Target: shikimate kinase from Lactobacillales (the sequence may be one domain of it), MPIILTGFMGVGKTTVGRTLAEDLAVPFVDMDTYIEEQEGKSISDIFAEGGESLFRQIELGVLKKLLQNPELENAVISTGGGVVETAECRQLLKDQDQVFYMQDVFETSWRRISRHNPAKAQRPLVKVNTRKDMLAKYNRRIPLYLESATHTLDVQQSNAYQTAKTIQRYL
Starting design, a 68-residue minibinder and the first baseline: MERRELTPEEQEKAKKLLVYFFDNLDFELEKHGFNYDAEDDEDNEEAFDKAYDAWEDDAEEYIYKLLQ

Structure prediction before any mutation:
Amino acid sequence: MPIILTGFMGVGKTTVGRTLAEDLAVPFVDMDTYIEEQEGKSISDIFAEGGESLFRQIELGVLKKLLQNPELENAVISTGGGVVETAECRQLLKDQDQVFYMQDVFETSWRRISRHNPAKAQRPLVKVNTRKDMLAKYNRRIPLYLESATHTLDVQQSNAYQTAKTIQRYL
Amino acid sequence: MERRELTPEEQEKAKKLLVYFFDNLDFELEKHGFNYDAEDDEDNEEAFDKAYDAWEDDAEEYIYKLLQ
């Protein structure tokens, strides 16, 4: 079965996943990269075409395809932060035995979310305050990540190398 | 071309749309070579800024299209 990484945006899933795949000499797949390659368009274009609903539908199809691919049986797969929003995705993840939820505090993600390029401070979206809504999303997703995970890792104070080594101890 | 200012009502709608679009920021960071373990490095800070700019360009296009 593949090794699957979940977690809120900003915890470094792709960095850890790439590091882990290199350590294990196995394929690495980033789901968002795969989605763009399969669709022949960017994720932002997918959102512009049909919003979150369209993206979640494509994301579910991609997750099914990756889990059924025999060439990826030992791969490391990094998932998008929202993969757990879809009930069928959560069921697919529960049927796996190597799903690692990378748990960190909200402030790790918020530091990145709230950091704008200072040279671009006049952009209209800089004034849109998302903290309350992002914190609510973070809190709402915690039980979804937990239900979908085989293992929960506290990655607070850990770098990608340390997290990859911790994951290897469960294999 | 510069985007017009959002009204307070439009800011509330934009906020709701952005909440889920922020999941894509990690992907933009990876595309630009951002290293989560080297946050203080000057080249890594430049990678972050480029990624955030690219993400924000996409977010503006998405949001303003839906606010028409």
């Amino acid at each position: 079965m593949p090794i699957i990484l979940t977690g809120f945006m900003g915890v470094g899933k792709t960095t850890v996943g790439r590091t882990l795949a290199e350590d294990l000499a196995v394929p690495f797949v980033d789901m968002d990269t795969y989605i763009e390659e399969q669709e022949g368009k960017s994720i932002s274009d997918i959102f512009a075409e049909g919003g979150e609903s369209l993206f979640r539908q494509i994301e579910l199809g991609v997750l099914k395809k990756l889990l059924q691919n025999p060439e990826l049986e030992n791969a490391v797969i990094s998932t998008g932060g929202g993969v757990v929003e879809t009930a069928e995705c959560r069921q697919l993840l529960k049927d796996q035995d190597q799903v690692f939820y990378m748990q960190d505090v909200f402030e790790t993600s918020w530091r990145r979310i709230s950091r704008h390029n200072p040279a671009k401070a006049q952009r209209p979206l800089v004034k849109v305050n998302t903290r309350k809504d992002m914190l609510a999303k973070y809190n709402r997703r915690i039980p979804l990540y937990l239900e979908s995970a085989t293992h929960t890792l506290d990655v607070q104070q850990s770098n990608a190398y340390q997290t990859a080594k911790t994951i290897q101890r469960y294999l | 071309m510069e985007r017009r200012e959002l009204t307070p009502e439009e800011q509330e709608k934009a906020k709701k749309l952005l909440v889920y679009f922020f999941d894509n920021l990690d992907f933009e960071l990876e595309k630009h070579g951002f290293n989560y373990d080297a946050e203080d490095d000057e080249d890594n800070e430049e990678a972050f800024d480029k990624a955030y700019d690219a993400w924000e360009d996409d977010a503006e296009e998405y949001i303003y299209k839906l606010l028409q």

The structures and the binding outcomes here are both computed, scored from predicted models and not measured at the bench.

### Design 1: positions 4, 18 and 49

Is it true that p.Arg4Phe, p.Leu18Pro and p.Asp49Glu together would leave binding to the target unaffected?

Prediction: No, binding would drop, and by a lot. The baseline stays. In it, Leu18 in helix 1 packs against the target's Leu125, Val128 and Thr130, and Asp49 in helix 2 forms a salt bridge with Arg115. Arg4, in the loop before helix 1, only grazes Pro124. With the swaps, the model no longer places the binder reliably, so no new contacts can be read. Proline tends to disrupt a helix, which may be part of the reason.

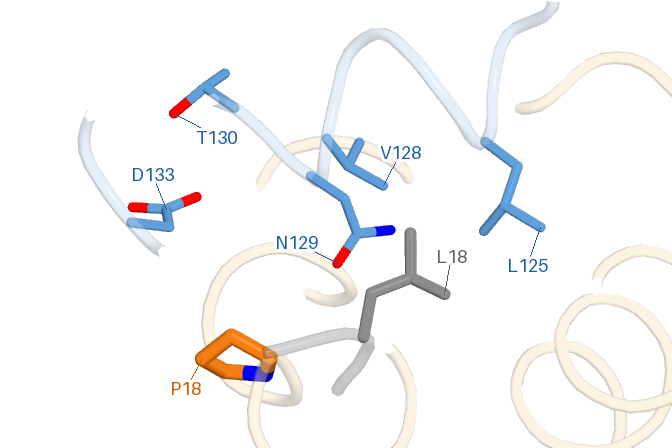
p.Leu18Pro near target residues Leu125, Val128 and Thr130, with the old side chain in gray, the new one in orange and the target in blue. Throughout, dashed lines are the polar contacts of just the one model drawn; the text goes by what most predictions agree on, which may be fewer bonds.

### Design 2: positions 22 and 30

What verdict would you give p.Phe22Tyr with p.Glu30Phe, both in helix 1, for binding the target?

Prediction: Unfavourable; binding goes down, and the baseline stays. Tyr22 keeps all of Phe22's neighbours: Ile113, Thr130 and Met134. At position 30, Glu's salt bridge with Arg18 goes, while Phe30 packs on Thr14, Arg18 and Phe28. The two swaps arrive together, and the contacts don't show which one costs binding.

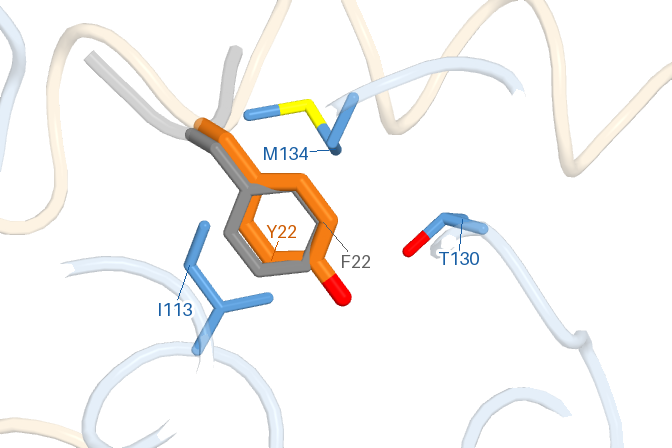
p.Phe22Tyr beside target residues Ile113, Thr130 and Met134.

### Design 3: positions 18, 53 and 62

Is the p.Leu18Ile, p.Asp53Glu, p.Tyr62Asp variant predicted to be the better binder here?

Prediction: No, predicted much worse. The baseline is kept. Ile18 holds Val128 and Thr130 but loses Leu125. In helix 2, Glu53 keeps its hydrogen bond to Asn117 and its salt bridge with Lys120, but not the one with Arg123. Asp62 gives up Tyr62's packing on Phe47 for Ser44. Trading an aromatic ring for a small charged group next to Phe47 is a plausible cost, though three swaps share the blame.

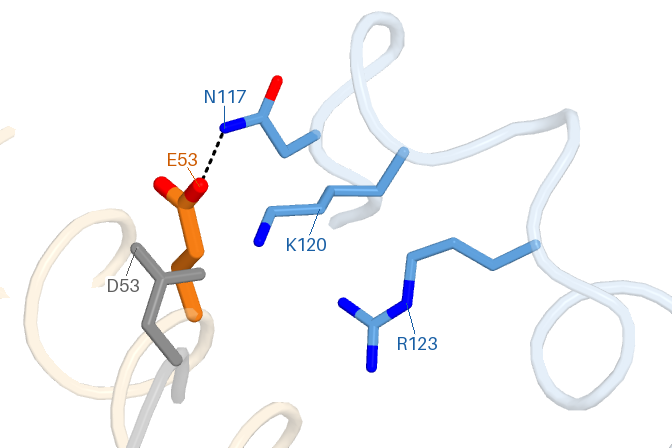
p.Asp53Glu facing target residues Asn117, Lys120 and Arg123.

### Design 4: positions 27 and 66

Say whether p.Phe27His in helix 1, with p.Leu66Arg near the end of helix 2, raises binding.

Prediction: It does, and both swaps join the baseline. His27 still packs on Asp32, Thr33, Glu36 and Ile43, as Phe27 did, and adds a hydrogen bond to Glu36. Leu66 had no steady contact; Arg66 lies loosely near the stretch from Phe47 to Gly51. A polar ring probably suits the acidic Glu36 better than a purely nonpolar one, but the pair isn't separated.

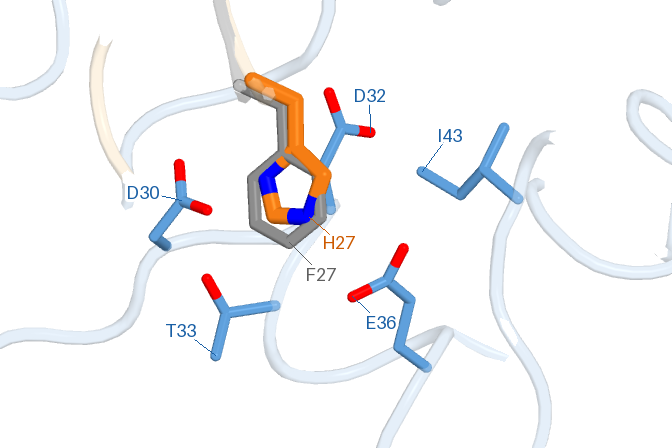
p.Phe27His among target residues Asp32, Thr33, Glu36 and Ile43.

### Design 5: positions 22, 24 and 30

quick q: do p.Phe22Tyr, p.Asn24Val and p.Glu30Phe, all in helix 1, make the binder bind the target better?

Prediction: No, it binds worse, so the baseline holds. Tyr22 again repeats Phe22's contacts. Val24 keeps Asn24's packing on Ile43 and adds Phe47. Phe30 packs on Thr14 and Arg18 but lacks Glu30's salt bridge with Arg18. More nonpolar contact at position 24 doesn't rescue the set, and the contacts don't single out a culprit.

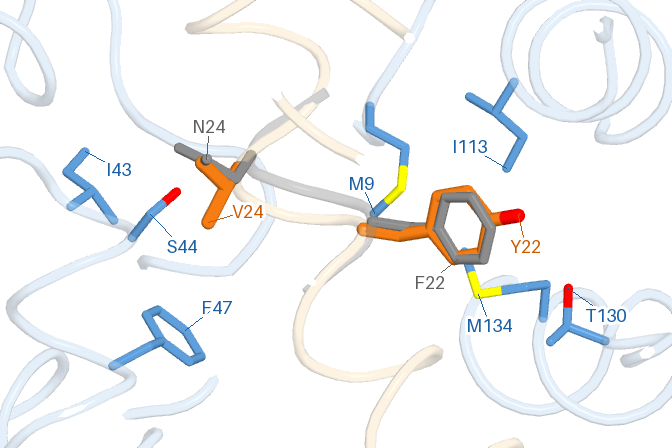
p.Phe22Tyr and p.Asn24Val near target residues Ile43, Phe47, Ile113 and Met134.

### Design 6: positions 24, 53 and 60

would p.Asn24Leu, p.Asp53Glu and p.Glu60Met hurt how this binder sticks to the target?

Prediction: Yes, it's predicted to hurt. The baseline is unchanged. Leu24 keeps Ile43 and gains Phe47, and Glu53 keeps the salt bridge with Lys120. In helix 2, Glu60 had packed on Leu125 and paired with Arg123; Met60 packs on Pro124 and Leu125 with no such pairing. A nonpolar side chain is likely a poor partner for Arg123, but the other swaps may contribute.

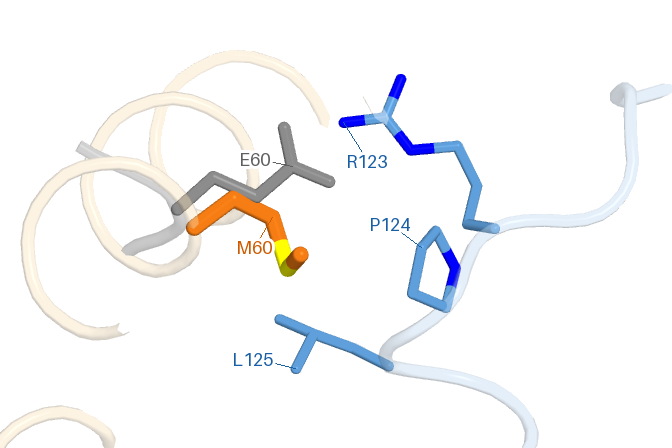
p.Glu60Met beside target residues Arg123, Pro124 and Leu125.

### Design 7: positions 25 and 60

Is it true that p.Leu25Trp and p.Glu60Asp would leave binding to the target unaffected?

Prediction: No, binding would drop sharply. The baseline stays put. Trp25, in helix 1, still packs on Met9 and gains a hydrogen bond to the backbone of Arg112. Asp60 keeps Leu125 but loses Glu60's salt bridge with Arg123, perhaps because its side chain is shorter. Elsewhere, the binder's Lys15 loses its salt bridge with Asp133. These contacts don't fully explain so large a drop.

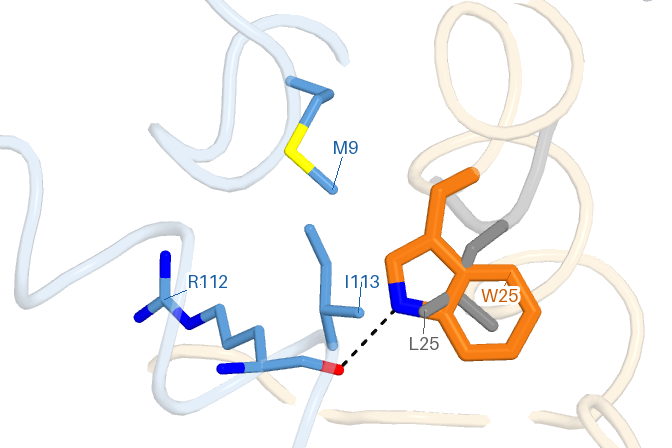
p.Leu25Trp near target residues Met9, Arg112 and Ile113.

### Design 8: positions 26 and 66

What verdict would you give p.Asp26Asn with p.Arg66Tyr for binding the target?

Prediction: Unfavourable; binding goes down a long way, and neither swap is kept. Asp26, in helix 1, has a salt bridge with Lys13, a hydrogen bond to the backbone of Gly10 and packing on Met9. Asn26 only brushes Met9 and Gly10. Tyr66 loses even Arg66's loose contacts. The likely reason is charge: neutral Asn cannot form a salt bridge with Lys13.

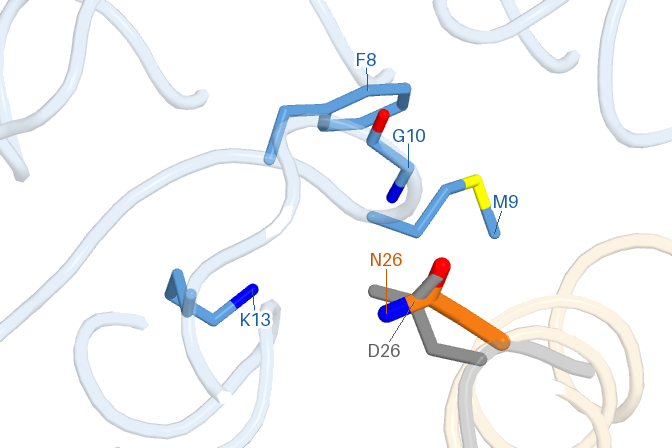
p.Asp26Asn facing target residues Met9, Gly10 and Lys13.

### Design 9: positions 20, 30 and 47

Is the p.Tyr20Glu, p.Glu30Phe, p.Ala47Ile variant predicted to be the better binder here?

Prediction: Yes, predicted better, and the baseline takes on all three swaps. Glu20, in helix 1, still packs on Glu52, although the two like charges sit close. Phe30 loses the salt bridge with Arg18 but packs on Thr14, Arg18, Phe28 and Asp30. Position 47, in helix 2, has no steady target contact before or after. Phe30 also appeared in two weaker sets, so the contacts alone don't explain this gain.

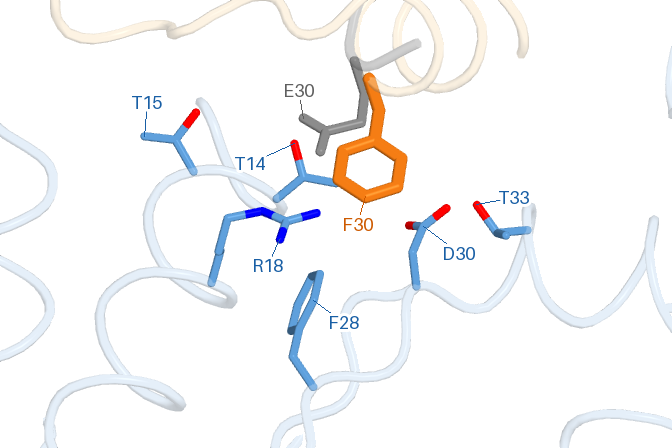
p.Glu30Phe among target residues Thr14, Arg18, Phe28 and Asp30.

### Design 10: positions 37, 48 and 56

Say whether p.Asp37Ala, p.Phe48Ile and p.Glu56Tyr raise binding.

Prediction: They don't; they lower it, and the baseline remains. Asp37, in the loop between the helices, packs on Asn159 and Ala160 and hydrogen-bonds to the backbone of Ala160; Ala37 loses all of that. In helix 2, Ile48 keeps Arg115 but not Arg112. Tyr56 packs on His116, Arg123, Leu125 and Val126 but gives up Glu56's salt bridge with Arg123. Losing polar partners at 37 and 56 is a likely cost.

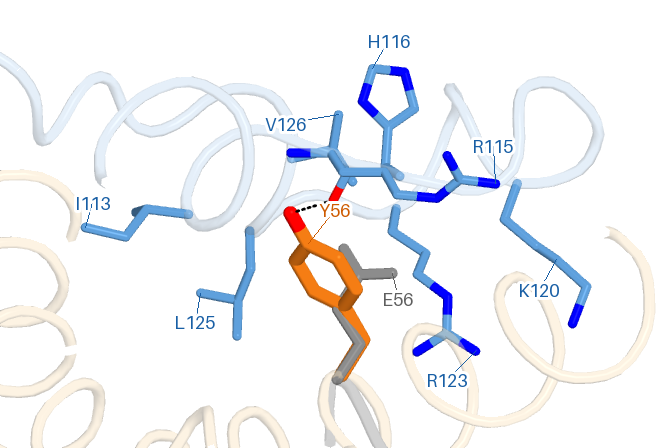
p.Glu56Tyr near target residues His116, Arg123, Leu125 and Val126.

### Design 11: positions 22, 28 and 34

quick q: do p.Phe22Tyr, p.Glu28Tyr and p.Phe34Tyr make the binder bind the target better?

Prediction: Yes, binding goes up, and all three swaps enter the baseline. Tyr22 packs on Ile113, Thr130 and Met134, just as Phe22 did. Tyr28, in helix 1, comes only loosely near Ser44, where Glu28 touched nothing steadily. Tyr34, in the loop, stays at the margin, near Thr15 and Arg115. Such small changes don't explain the gain, and no single swap earns the credit.

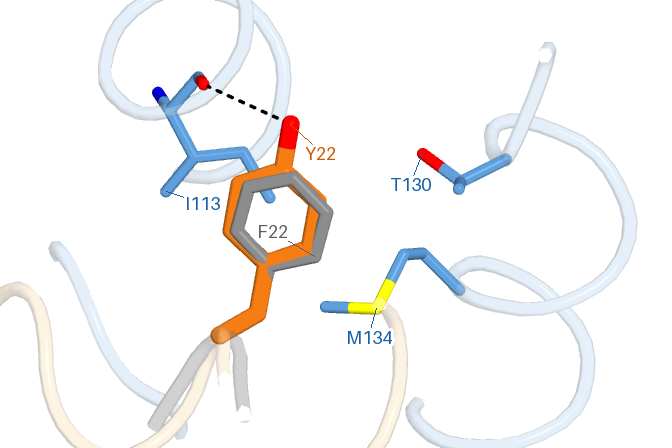
p.Phe22Tyr beside target residues Ile113, Thr130 and Met134, seen on the later baseline.

### Design 12: positions 21 and 45

would p.Phe21Met and p.Glu45Ile hurt how this binder sticks to the target?

Prediction: No, likely no real effect; the baseline is left as it was. Met21, in helix 1, packs on Phe47 as Phe21 did. In helix 2, Ile45 loses Glu45's salt bridge with Arg115 and only skims that residue. Met is also large and nonpolar, so it can plausibly stand in for Phe here.

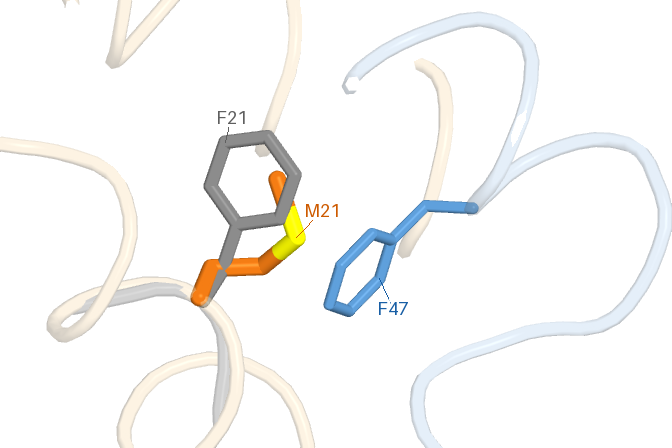
p.Phe21Met against target residue Phe47.

### Design 13: positions 37, 58 and 60

Is it true that p.Asp37Thr, p.Asp58Gly and p.Glu60Met would leave binding to the target unaffected?

Prediction: No, binding would drop. The baseline stays. Thr37 still packs on Ala160 but loses Asn159 and the hydrogen bond to Ala160's backbone. Gly58, in helix 2, has no side chain to pack on Ser44. Met60 loses both Leu125 and the salt bridge with Arg123. The missing hydrogen bond at 37 probably matters, but it isn't the only loss.

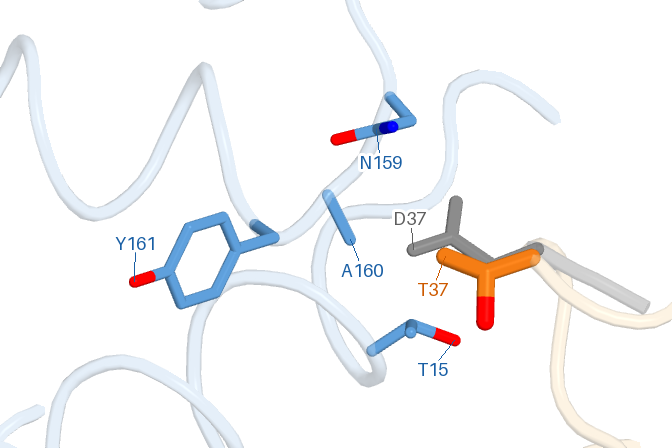
p.Asp37Thr near target residues Asn159 and Ala160.

### Design 14: positions 3, 4 and 30

What verdict would you give p.Arg3Phe, p.Arg4Glu and p.Phe30Leu for binding the target?

Prediction: Neutral; binding is flat, and the baseline is retained. Phe3, in the first loop, packs on Val128 where Arg3 packed on Pro124. Glu4 sits loosely near Lys127. Leu30 keeps Thr14 and Asp30 but loses Arg18 and Phe28. The binder's Glu2 gains a salt bridge with Lys127 as Glu5 loses its own, so gains and losses may roughly cancel.

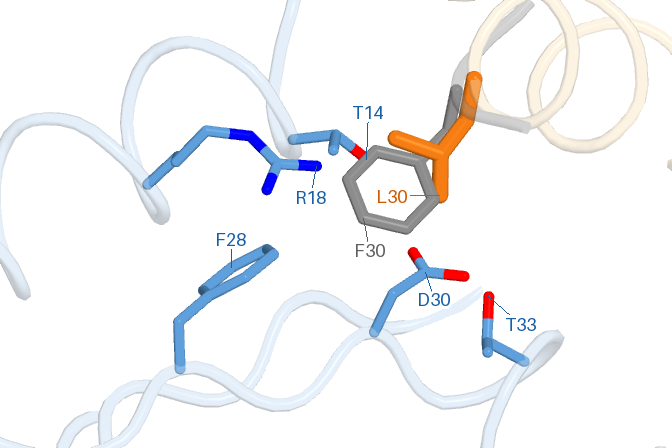
p.Phe30Leu among target residues Thr14, Arg18, Phe28 and Asp30.

### Design 15: positions 20, 24 and 37

Is the p.Glu20Asp, p.Asn24Asp, p.Asp37Phe variant predicted to be the better binder here?

Prediction: No, predicted worse, with the baseline unchanged. Asp20 keeps Glu20's contact with Glu52, like charges included. Asp24 trades Phe47 for Ile43 and lies close to Asp32, another like charge. Phe37 packs widely, on Gly12, Thr15, Val16, Asn159 and Ala160, but cannot make Asp37's hydrogen bond to Ala160's backbone. That extra packing doesn't appear to make up for the lost polar contact.

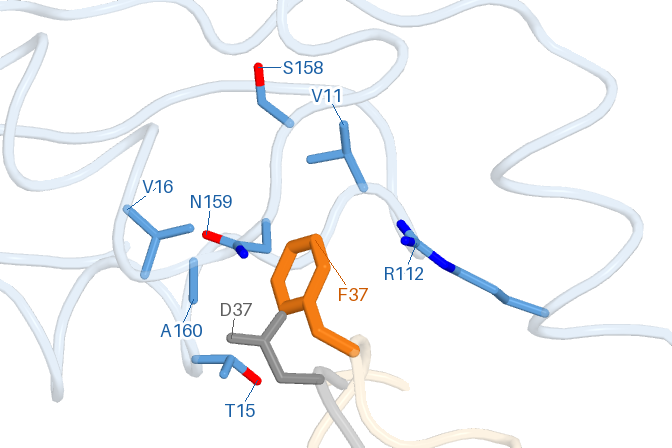
p.Asp37Phe near target residues Thr15, Val16, Asn159 and Ala160.

### Design 16: positions 3 and 21

Say whether p.Arg3Phe with p.Phe21Met raises binding.

Prediction: It doesn't; binding is flat, and the baseline carries on. Phe3 moves from Pro124 to Val128, and Met21 keeps Phe47. Among the binder's acids, Asp53 gains a salt bridge with Arg123 while Glu60 loses one. That exchange may help to keep the balance even.

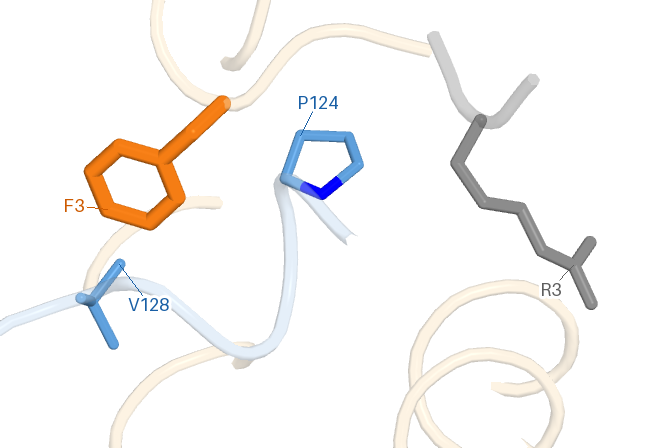
p.Arg3Phe near target residues Pro124 and Val128, with the old binder laid onto the new pose.

### Design 17: positions 23, 39 and 64

quick q: do p.Asp23Ile, p.Glu39Ile and p.Tyr64Trp make the binder bind the target better?

Prediction: No, it binds far worse. The baseline stands. Asp23, in helix 1, has salt bridges with Arg56, Lys137 and Arg141; Ile23 packs on Phe47 and Phe55 instead. Glu39, in the loop, pairs with Arg111 and Arg112, while Ile39 has no steady contact. Trp64, in helix 2, loses a faint touch on Pro124. Removing two acids that face five basic residues is the likeliest cost.

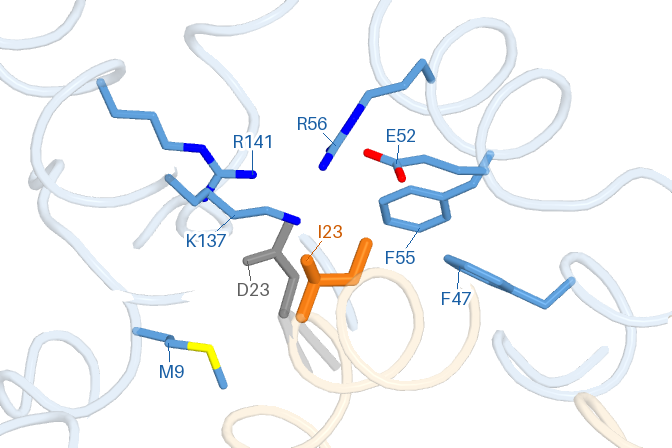
p.Asp23Ile near target residues Phe47, Arg56, Lys137 and Arg141.

### Design 18: positions 48 and 56

would p.Phe48Glu and p.Glu56Lys, both in helix 2, hurt how this binder sticks to the target?

Prediction: Yes, it's predicted to hurt, and the baseline is kept. Glu48 still packs on Arg115 and adds a salt bridge with it. Lys56 loses Glu56's salt bridge with Lys120 and sits close to Arg123, like charge beside like. Placing a positive charge in this basic patch probably outweighs the gain at 48.

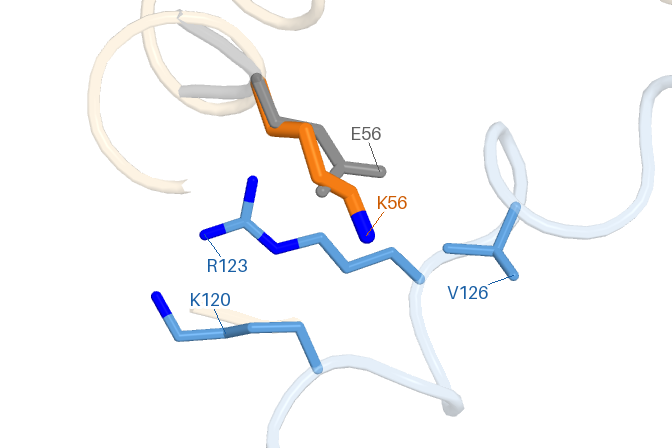
p.Glu56Lys facing target residues Lys120 and Arg123.

### Design 19: positions 48, 60 and 66

Is it true that p.Phe48His, p.Glu60Gln and p.Arg66Gln would leave binding to the target unaffected?

Prediction: Yes, essentially unaffected, so the baseline doesn't change. His48 swaps packing on Arg115 for His116 and hydrogen-bonds to the backbone of Arg112. Gln60 loses the salt bridge with Arg123 but hydrogen-bonds to the backbone of Leu125. Gln66 loses Arg66's hydrogen bond to the backbone of Phe47. The new polar contacts may offset the lost ones.

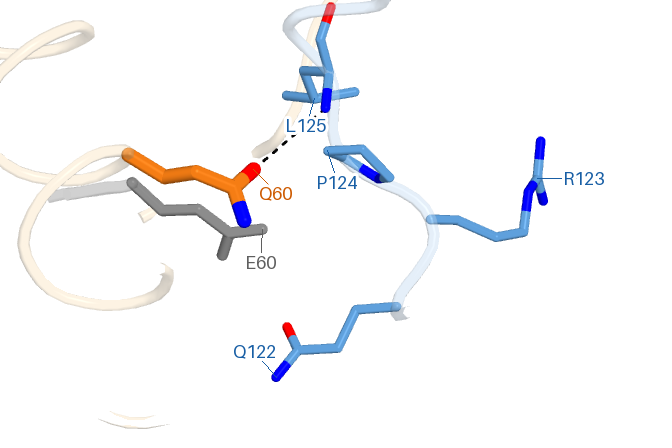
p.Glu60Gln beside target residues Arg123, Pro124 and Leu125.

### The final design

The best design overall is the baseline set at Design 11, predicted to bind far better than the start. It carries p.Tyr20Glu, p.Phe22Tyr, p.Phe27His, p.Glu28Tyr, p.Glu30Phe, p.Phe34Tyr, p.Ala47Ile and p.Leu66Arg.
Final sequence: MERRELTPEEQEKAKKLLVEFYDNLDHYLFKHGYNYDAEDDEDNEEIFDKAYDAWEDDAEEYIYKRLQ

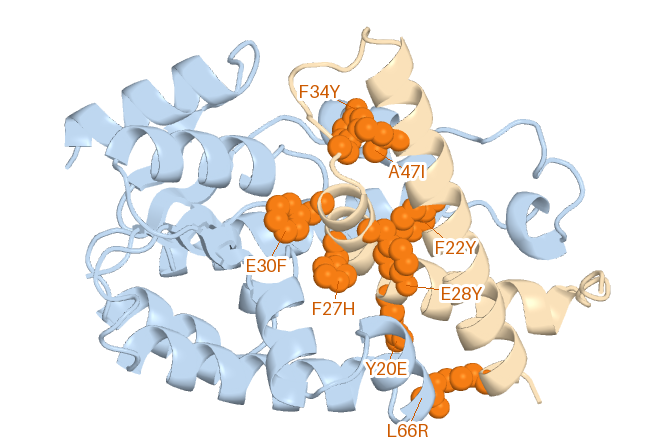
The whole final complex, target in pale blue and binder in pale orange, with the side chains that differ from the start as orange spheres.

### What this target wants from a binder

The predictions favor acids on the binder where the target is basic. Asp23 faces Arg56, Lys137 and Arg141; Asp26 faces Lys13; Glu39 faces Arg111 and Arg112; Glu56 faces Lys120. Every set that neutralized or reversed one of these fell, though always with other swaps alongside. Position 60 is more forgiving: Gln sat in a flat set, Met and Asp in losing ones.

Asp37 is best kept. Ala, Thr and Phe each lost its hydrogen bond to Ala160's backbone, and each set fell. Leu18 should stay nonpolar and helix-friendly, since the Pro and Ile sets both dropped sharply. Position 21 needs bulk against Phe47, from Phe or Met. At 24, Asn is the safe choice, as the Val, Leu and Asp sets all lost ground.

His27, near Glu36, came in with a gain. Tyr22 and Phe30 did too, but both also appeared in losing sets, so their value seems to depend on the surrounding sequence. Avoid proline within helix 1, positive charge near Arg123, and giving up a polar contact just for more nonpolar packing.